User: An exposed loop phenylalanine, ringed by antibody tyrosines, stands out in this site on a bacterial MPN domain-containing protein.

The target sequence: MYIKCNSNIKVFDCESVAKVFYEVLKNECEVDQTKEHFWAMGLNTKNRVLYLELISLGTLTEGLVHPREVFKSAILKSVCSLIFCHNHPSGESKPSDQDITVTRTLKKGGEILGIKILDHIILGKNDVFSFAREGMLGG

The starting antibody Fv: VH: QVQLQQPGAELVKPGASVRLSCKASGYTFTYYYMYWVRQRPGQGLQSIGGILPKNGEANFNERFKTKATLTVDKSSSIAYLQLNSLTSEDSAVYYCTRNGSSGYLPVYGYWGQGTLVTVSA VL: DIQMTQTTSSLSASLGDRVTISCRASQDINEKVNWYQQKPDGTVKLLIYYLDILQSGVSSRFSGSGSGTDYSLTIKNLEQEDIATYFCQQTLTQPATFGGGTKLEIK

The predicted pose of the binder on its target:
């Protein structure tokens, strides 16, 4: 499900990305704000946002966040690079083992498809975890 | 406030090795790439490479791949550049510079004052 | 490697002038250009990154522009403290190569 966004938004670090997704989450109803979301952000060659897509709502599982669903829009819209984001309703930004596994799988998918994965961001209550910043995204 | 402290000068003999230090303070050392830049006398700036202190992942300019080694000491917040088999061509100022943000592309946002390396017989 | 060329190695201007420093990339760098100032004492600082984003604490007298292979740094209302050498840098690919520099002097 695509989320309406300003096509002039330029992102360059985890803080600028997180700002976009905190606004998306803030605009949801209170019930949905308590659920786990997984989003994809497609970027052009100038790091401008082409689209925001909600991939999954509810408990994160590998079956619900599958490469074929994640990369479908990236291929169709000729995306240069992707950034992923999800929130933990607990407010804890630290990744789970499942988060790490999903990130690794999607990174490999991007490598095969020639689509660069720039980061995976986890939104906490008062902080942000960035796989790229923590050196966990891989080479 | 971000600070990168480097020794002012090093005098070394040809054929030796030297390890240049860059002491970081005022930020979370592990979150940001540390880059190294060379400037020969009367010349421009030349990227050597960078290292992410969190996991030790390093990237090098190919022309420095055998000349230089990048390491960090996370507990002391010190980044190191080791230069091997020194010749007079290695005489230069060497800067450390931290990535300007936790950004996705290199941005040399904060700079040390540089260490002057003089290779002399 | 992507080569960055600053054909003007030295430039003289008067206080209060508007100055433009040019930089050319060997290929399209998709606006991924940074600009640096090096004072005569060797001190280096970032001015502008990702084409046109002003680094925190840098005067709004500095601005960046360009597209494709052609980029420029503009300094308006030139001040004595602006005596320095200015470098462009591409940040699209490793290694993040610099231009040769443009030395700015005040008449």
């Amino acid at each position: 499900m695509y989320i309406k966004c300003n096509s002039n938004i330029k992102v360059f670090d985890c803080e600028s990305v997180a700002k976009v997704f905190y606004e998306v989450l803030k605009n949801e109803c209170e019930v949905d704000q308590t659920k786990e979301h997984f989003w994809a952000m497609g970027l052009n060659t100038k790091n401008r946002v082409l689209y925001l897509e909600l991939i999954s709502l509810g408990t994160l599982t590998e079956g619900l966040v599958h490469p074929r669903e994640v990369f479908k829009s990236a291929i169709l819209k000729s995306v240069c690079s992707l950034i992923f984001c999800h929130n933990h309703p607990s407010g804890e930004s630290k990744p789970s083992d499942q988060d790490i596994t999903v990130t690794r799988t999607l990174k490999k998918g991007g490598e095969i498809l020639g689509i660069k994965i720039l980061d995976h961001i986890i939104l906490g209550k008062n902080d942000v975890f960035s796989f790229a910043r923590e050196g966990m995204l891989g080479g | 406030q971000v600070q990168l402290q480097q020794p002012g000068a090093e005098l070394v003999k040809p054929g030796a090795s030297v390890r240049l230090s860059c002491k970081a303070s005022g930020y979370t050392f592990t979150y940001y790439y540390m880059y190294w830049v060379r400037q020969r006398p009367g010349q421009g700036l030349q990227s050597i490479g960078g290292i992410l202190p969190k996991n030790g992942e390093a990237n090098f300019n190919e022309r420095f791949k055998t000349k230089a080694t990048l390491t960090v000491d996370k507990s002391s917040s010190i980044a190191y550049l080791q230069l091997n088999s020194l010749t007079s061509e290695d005489s230069a100022v060497y800067y450390c510079t931290r990535n300007g943000s936790s950004g996705y592309l290199p941005v040399y946002g904060y700079w040390g004052q540089g260490t002057l390396v003089t290779v002399s017989a | 490697d992507i080569q960055m060329t600053q054909t003007t190695s030295s430039l003289s201007a008067s206080l209060g002038d508007r100055v433009t420093i040019s930089c050319r990339a060997s290929q399209d760098i998709n606006e991924k250009v940074n600009w640096y100032q090096q004072k005569p004492d060797g001190t280096v600082k970032l001015l502008i990154y990702y084409l046109d984003i002003l680094q925190s604490g840098v005067s709004s007298r500095f601005s960046g522009s360009g597209s494709g292979t052609d980029y420029s740094l503009t300094i308006k209302n030139l001040e004595q403290e602006d005596i320095a050498t200015y470098f462009c840098q591409q940040t699209l690919t490793q290694p993040a190569t610099f231009g040769g520099g443009t030395k700015l002097e005040i008449k």

How do they meet?

Model: Numbering each chain sequentially, that phenylalanine is target F12, and it touches VH Y104 and VL Y49, Y50 and I53. VH also reaches the target helix bearing R133 and E134, while VL meets the loops bearing K10 and K46. Residues without a VH or VL label belong to the target. All structures and outcomes here come from comparing computed models, not from measurement.

User: VL I53 rests against F12. What does VL I53L do?

Model: Predicted binding is about the same, so the working design keeps isoleucine. Leucine also touches F12, and the two similarly sized hydrophobic side chains seem interchangeable here.

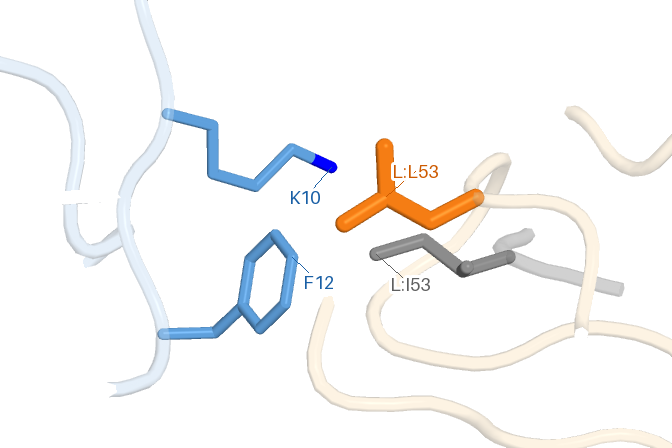
VL I53L near target K10 and F12, with the old side chain gray, the new one orange and target residues blue. Only one of the repeated predictions is pictured each time, with dashes for its possible hydrogen bonds; some don't hold up in repeat predictions, and the text doesn't count them.

User: VH Y33, in CDR-H1, has no consistent contact with the target. What about VH Y33W?

Model: The calculation shows no real preference, and tyrosine stays. The larger ring finds no lasting contact either.

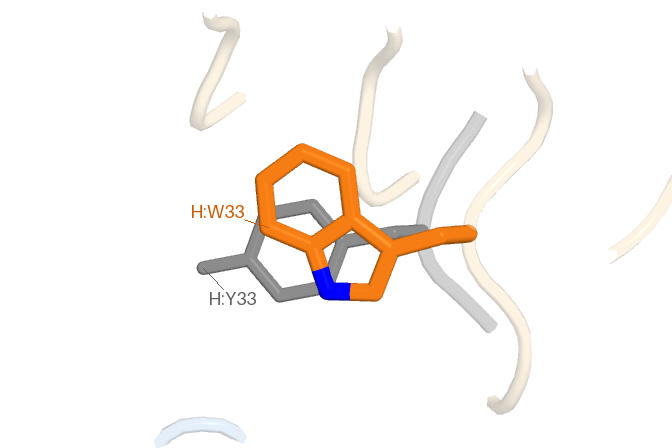
VH Y33W, with no target residue close enough to draw.

User: VH K54 lies against E134 and forms a salt bridge with it. How does VH K54V fare?

Model: It brings a predicted gain and enters the working design. Valine gives up the salt bridge but still touches E134. Perhaps a compact side chain makes that contact at less cost than a flexible lysine, since exposed ion pairs often contribute little.

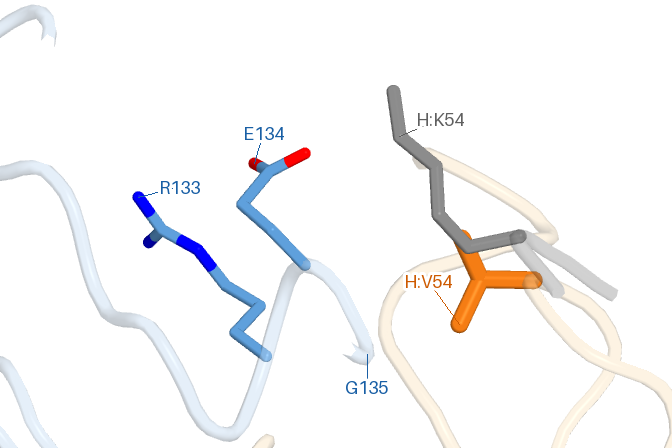
VH K54V beside target R133, E134 and G135.

User: VH S102, in CDR-H3, leans on R133. What happens with VH S102A?

Model: Predicted affinity is essentially unchanged, and the variant is set aside. Alanine touches R133 too, suggesting that the hydroxyl adds little.

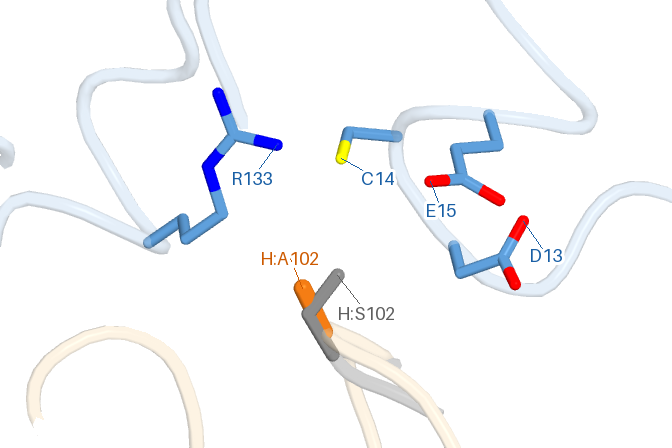
VH S102A among target D13, C14, E15 and R133.

User: Suppose that same edit beside R133, VH S102A, comes with VH G100P, where glycine makes no regular target contact.

Model: The modelled interaction gets stronger, and both edits are carried forward. Alanine still meets R133, and proline forms no stable contact. Because alanine alone is neutral, proline appears to matter, by itself or together with alanine. It may restrict CDR-H3 to a shape that suits the target.

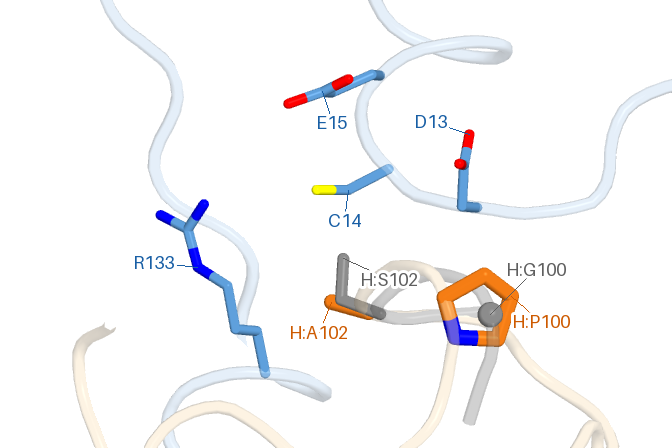
VH G100P and S102A with target D13, C14, E15 and R133.

User: Between them, VH S101 now touches D13 and hydrogen-bonds to it. What does VH S101Y do?

Model: Predicted binding is much weaker, so serine stays. Tyrosine lies against F12 and D13 but lacks the hydrogen bond. Its bulk probably fits poorly where a small hydroxyl can reach the aspartate.

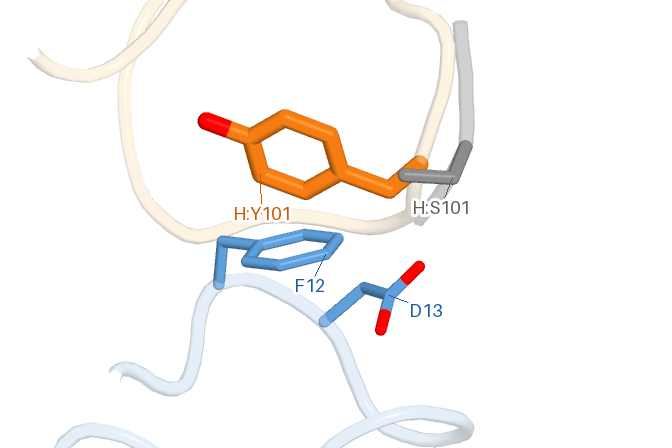
VH S101Y next to target F12 and D13.

User: VH Y31 contacts R133 and E134, with a hydrogen bond to E134. And VH Y31R?

Model: Predicted affinity is higher, and arginine joins the working design. It forms a salt bridge with E134 while resting against R133. The new charge pair plausibly outweighs repulsion between the neighboring arginines.

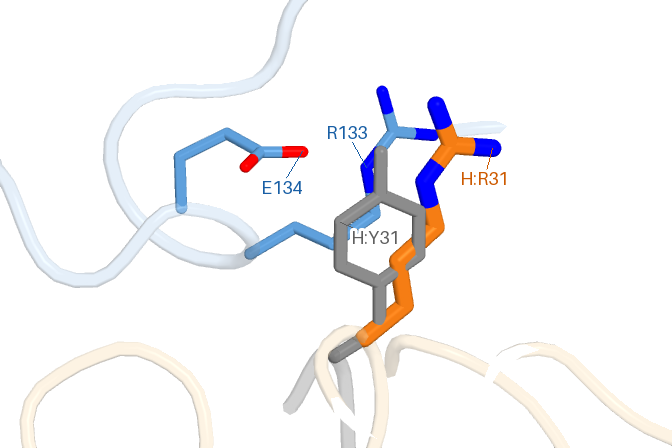
VH Y31R with target R133 and E134.

User: VL D52 has a salt bridge to K10. What comes of VL D52Y?

Model: A large predicted loss, so aspartate is retained. Tyrosine only grazes K10 and R48. VL I53 loses a contact with K10, and a backbone hydrogen bond that the working design has between VH A102 and C14 disappears. VL E31 picks up salt bridges to K10 and R48, but these apparently cannot replace the original pairing.

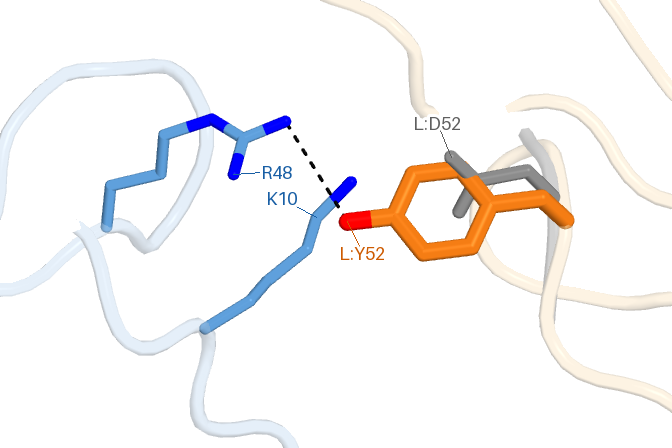
VL D52Y near target K10 and R48.

User: VL E31 itself lies along K46, making a salt bridge. How about VL E31L?

Model: This variant is strongly disfavored by the calculation, and glutamate stays. Leucine finds no stable partner, although VL N30 bonds to the K46 backbone and VL L92 touches that lysine. Farther away, the hydrogen bonds from VH N55 to G135 and VH A102 to C14 vanish, as does VH Y104's contact with L118. The salt bridge may help position the whole Fv.

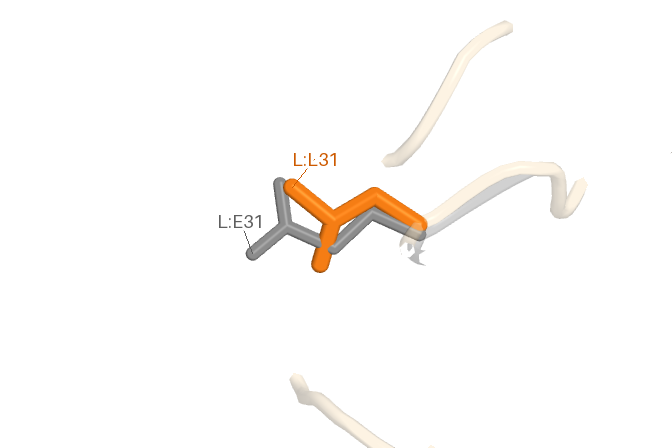
VL E31L, with the old binder laid onto the new pose and no target residue close enough to draw.

User: VH L105 has no persistent target contact. What does VH L105Q change?

Model: The modelled interaction holds level, and leucine remains. Glutamine does not engage the target either. A salt bridge appears between VL E31 and R48, without evident benefit.

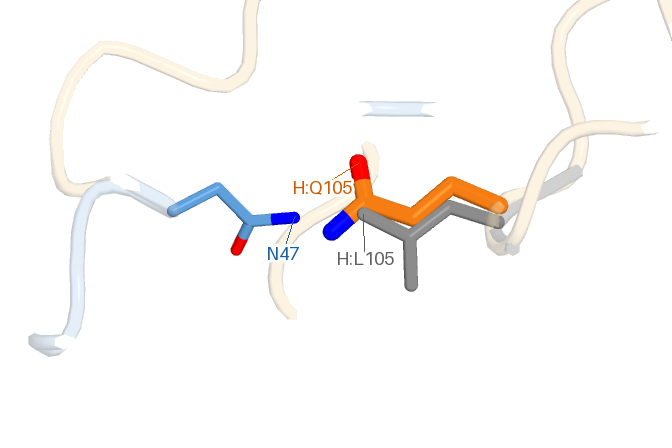
VH L105Q near target N47.

User: What about combining VH S101N and VL D52S, at the residues that bond to D13 and K10, respectively?

Model: Predicted affinity is far lower, and neither edit is kept. Asparagine preserves the contact and hydrogen bond with D13, whereas the new VL serine does not hold K10. As with VL D52Y, VL E31 pairs with K10, while the VL I53 contact with K10 and the VH A102 bond to C14 are lost. That resemblance points to the missing aspartate, though a cost from asparagine cannot be excluded.

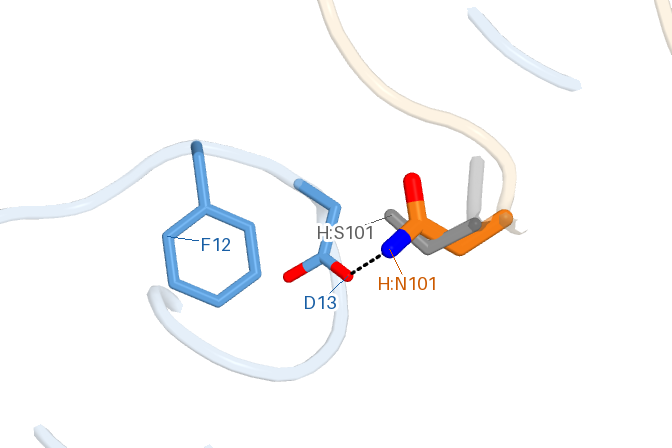
VH S101N beside target F12 and D13.

User: VL K32 hydrogen-bonds to N47 and the T45 backbone. VL Y50 touches F12 and bonds to K10 through its own backbone. What follows from VL K32D with VL Y50S?

Model: The modelled interaction gets much weaker, so the working design takes neither. The variant has no reliable placement on the target, leaving its contacts unknown. Reversing the charge and removing the aromatic ring could each hurt, but their effects cannot be separated.

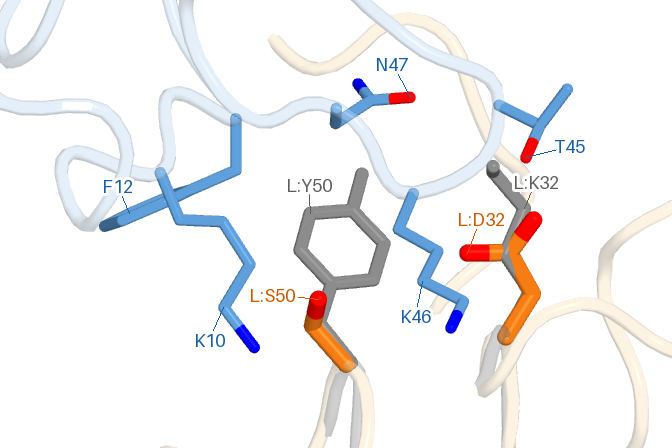
VL K32D and Y50S, laid onto the earlier design's pose, with target K10, F12, T45, K46 and N47.

User: VH R31 touches R133 and pairs with E134, and VL Y49 sits against F12. How do VH R31K and VL Y49W do together?

Model: Predicted binding is weaker, and both are dropped. Lysine keeps the salt bridge and stays against the like-charged R133, while tryptophan still touches F12. The backbone bond between VH A102 and C14 is lost, but the contacts do not reveal which edit is responsible.

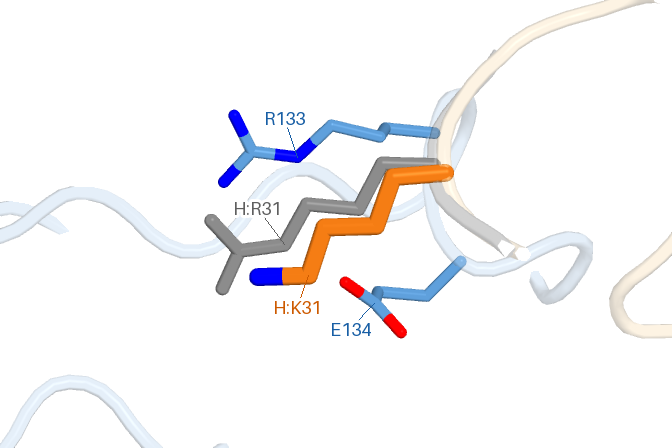
VH R31K with target R133 and E134.

User: Returning to the glutamate paired with K46, what does VL E31G do?

Model: The predicted loss is large, so glutamate is kept. Glycine has no lasting target contact. VL N30 shifts from T45 to K46 and R48, VL K32 loses its bond to the T45 backbone, and VH Y104 leaves L118. Since leucine and glycine both fare badly, the missing negative charge is the likeliest common cause.

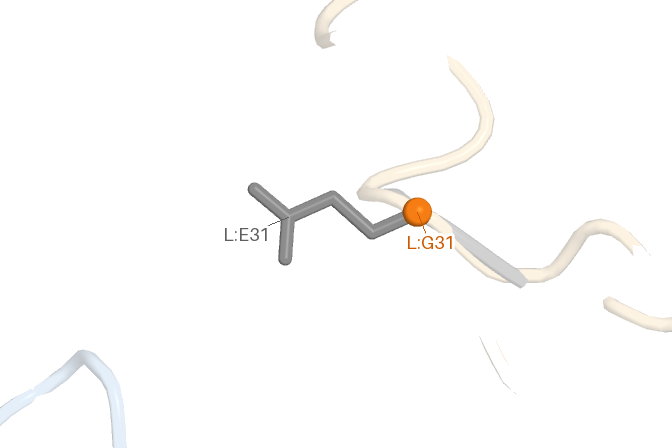
VL E31G, with the old binder overlaid on the new pose and no target residue near enough to show.

User: Which design comes out best, and what does this target want from a binder?

Model: The best carries VH Y31R, K54V, G100P and S102A, with VL unchanged. Its predicted binding is far stronger than the starting design's, and its interface is modelled with confidence.

Its sequences: VH: QVQLQQPGAELVKPGASVRLSCKASGYTFTRYYMYWVRQRPGQGLQSIGGILPVNGEANFNERFKTKATLTVDKSSSIAYLQLNSLTSEDSAVYYCTRNPSAGYLPVYGYWGQGTLVTVSA VL: DIQMTQTTSSLSASLGDRVTISCRASQDINEKVNWYQQKPDGTVKLLIYYLDILQSGVSSRFSGSGSGTDYSLTIKNLEQEDIATYFCQQTLTQPATFGGGTKLEIK

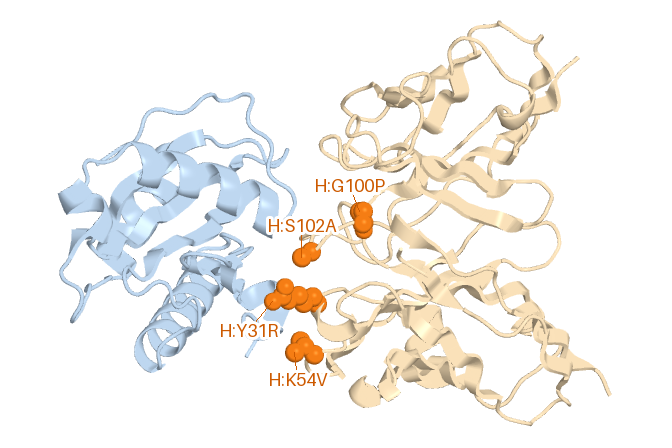
The final complex, with the target pale blue, the binder pale orange and side chains that differ from the start as orange spheres.

The predictions favor acidic side chains facing the target's basic loops: VL E31 for K46 and VL D52 for K10. At the helix, they favor arginine at VH 31 to pair with E134, and compact valine over lysine at VH 54. In CDR-H3, they favor small, polar VH S101 against D13, flanked by the combination of VH P100 and A102.

Around F12, the favored design keeps VL Y49, VL Y50 and an aliphatic residue at VL 53. VH Y104 also lies there, hydrogen-bonding to D119 and the backbones of F12 and C14. It looks central, though no variant tests it.

The predictions argue against removing either VL acid, putting a bulky ring at VH 101, or reversing the charge of VL K32 while shrinking VL Y50. Even the conservative pairing of VH R31K with VL Y49W is disfavored.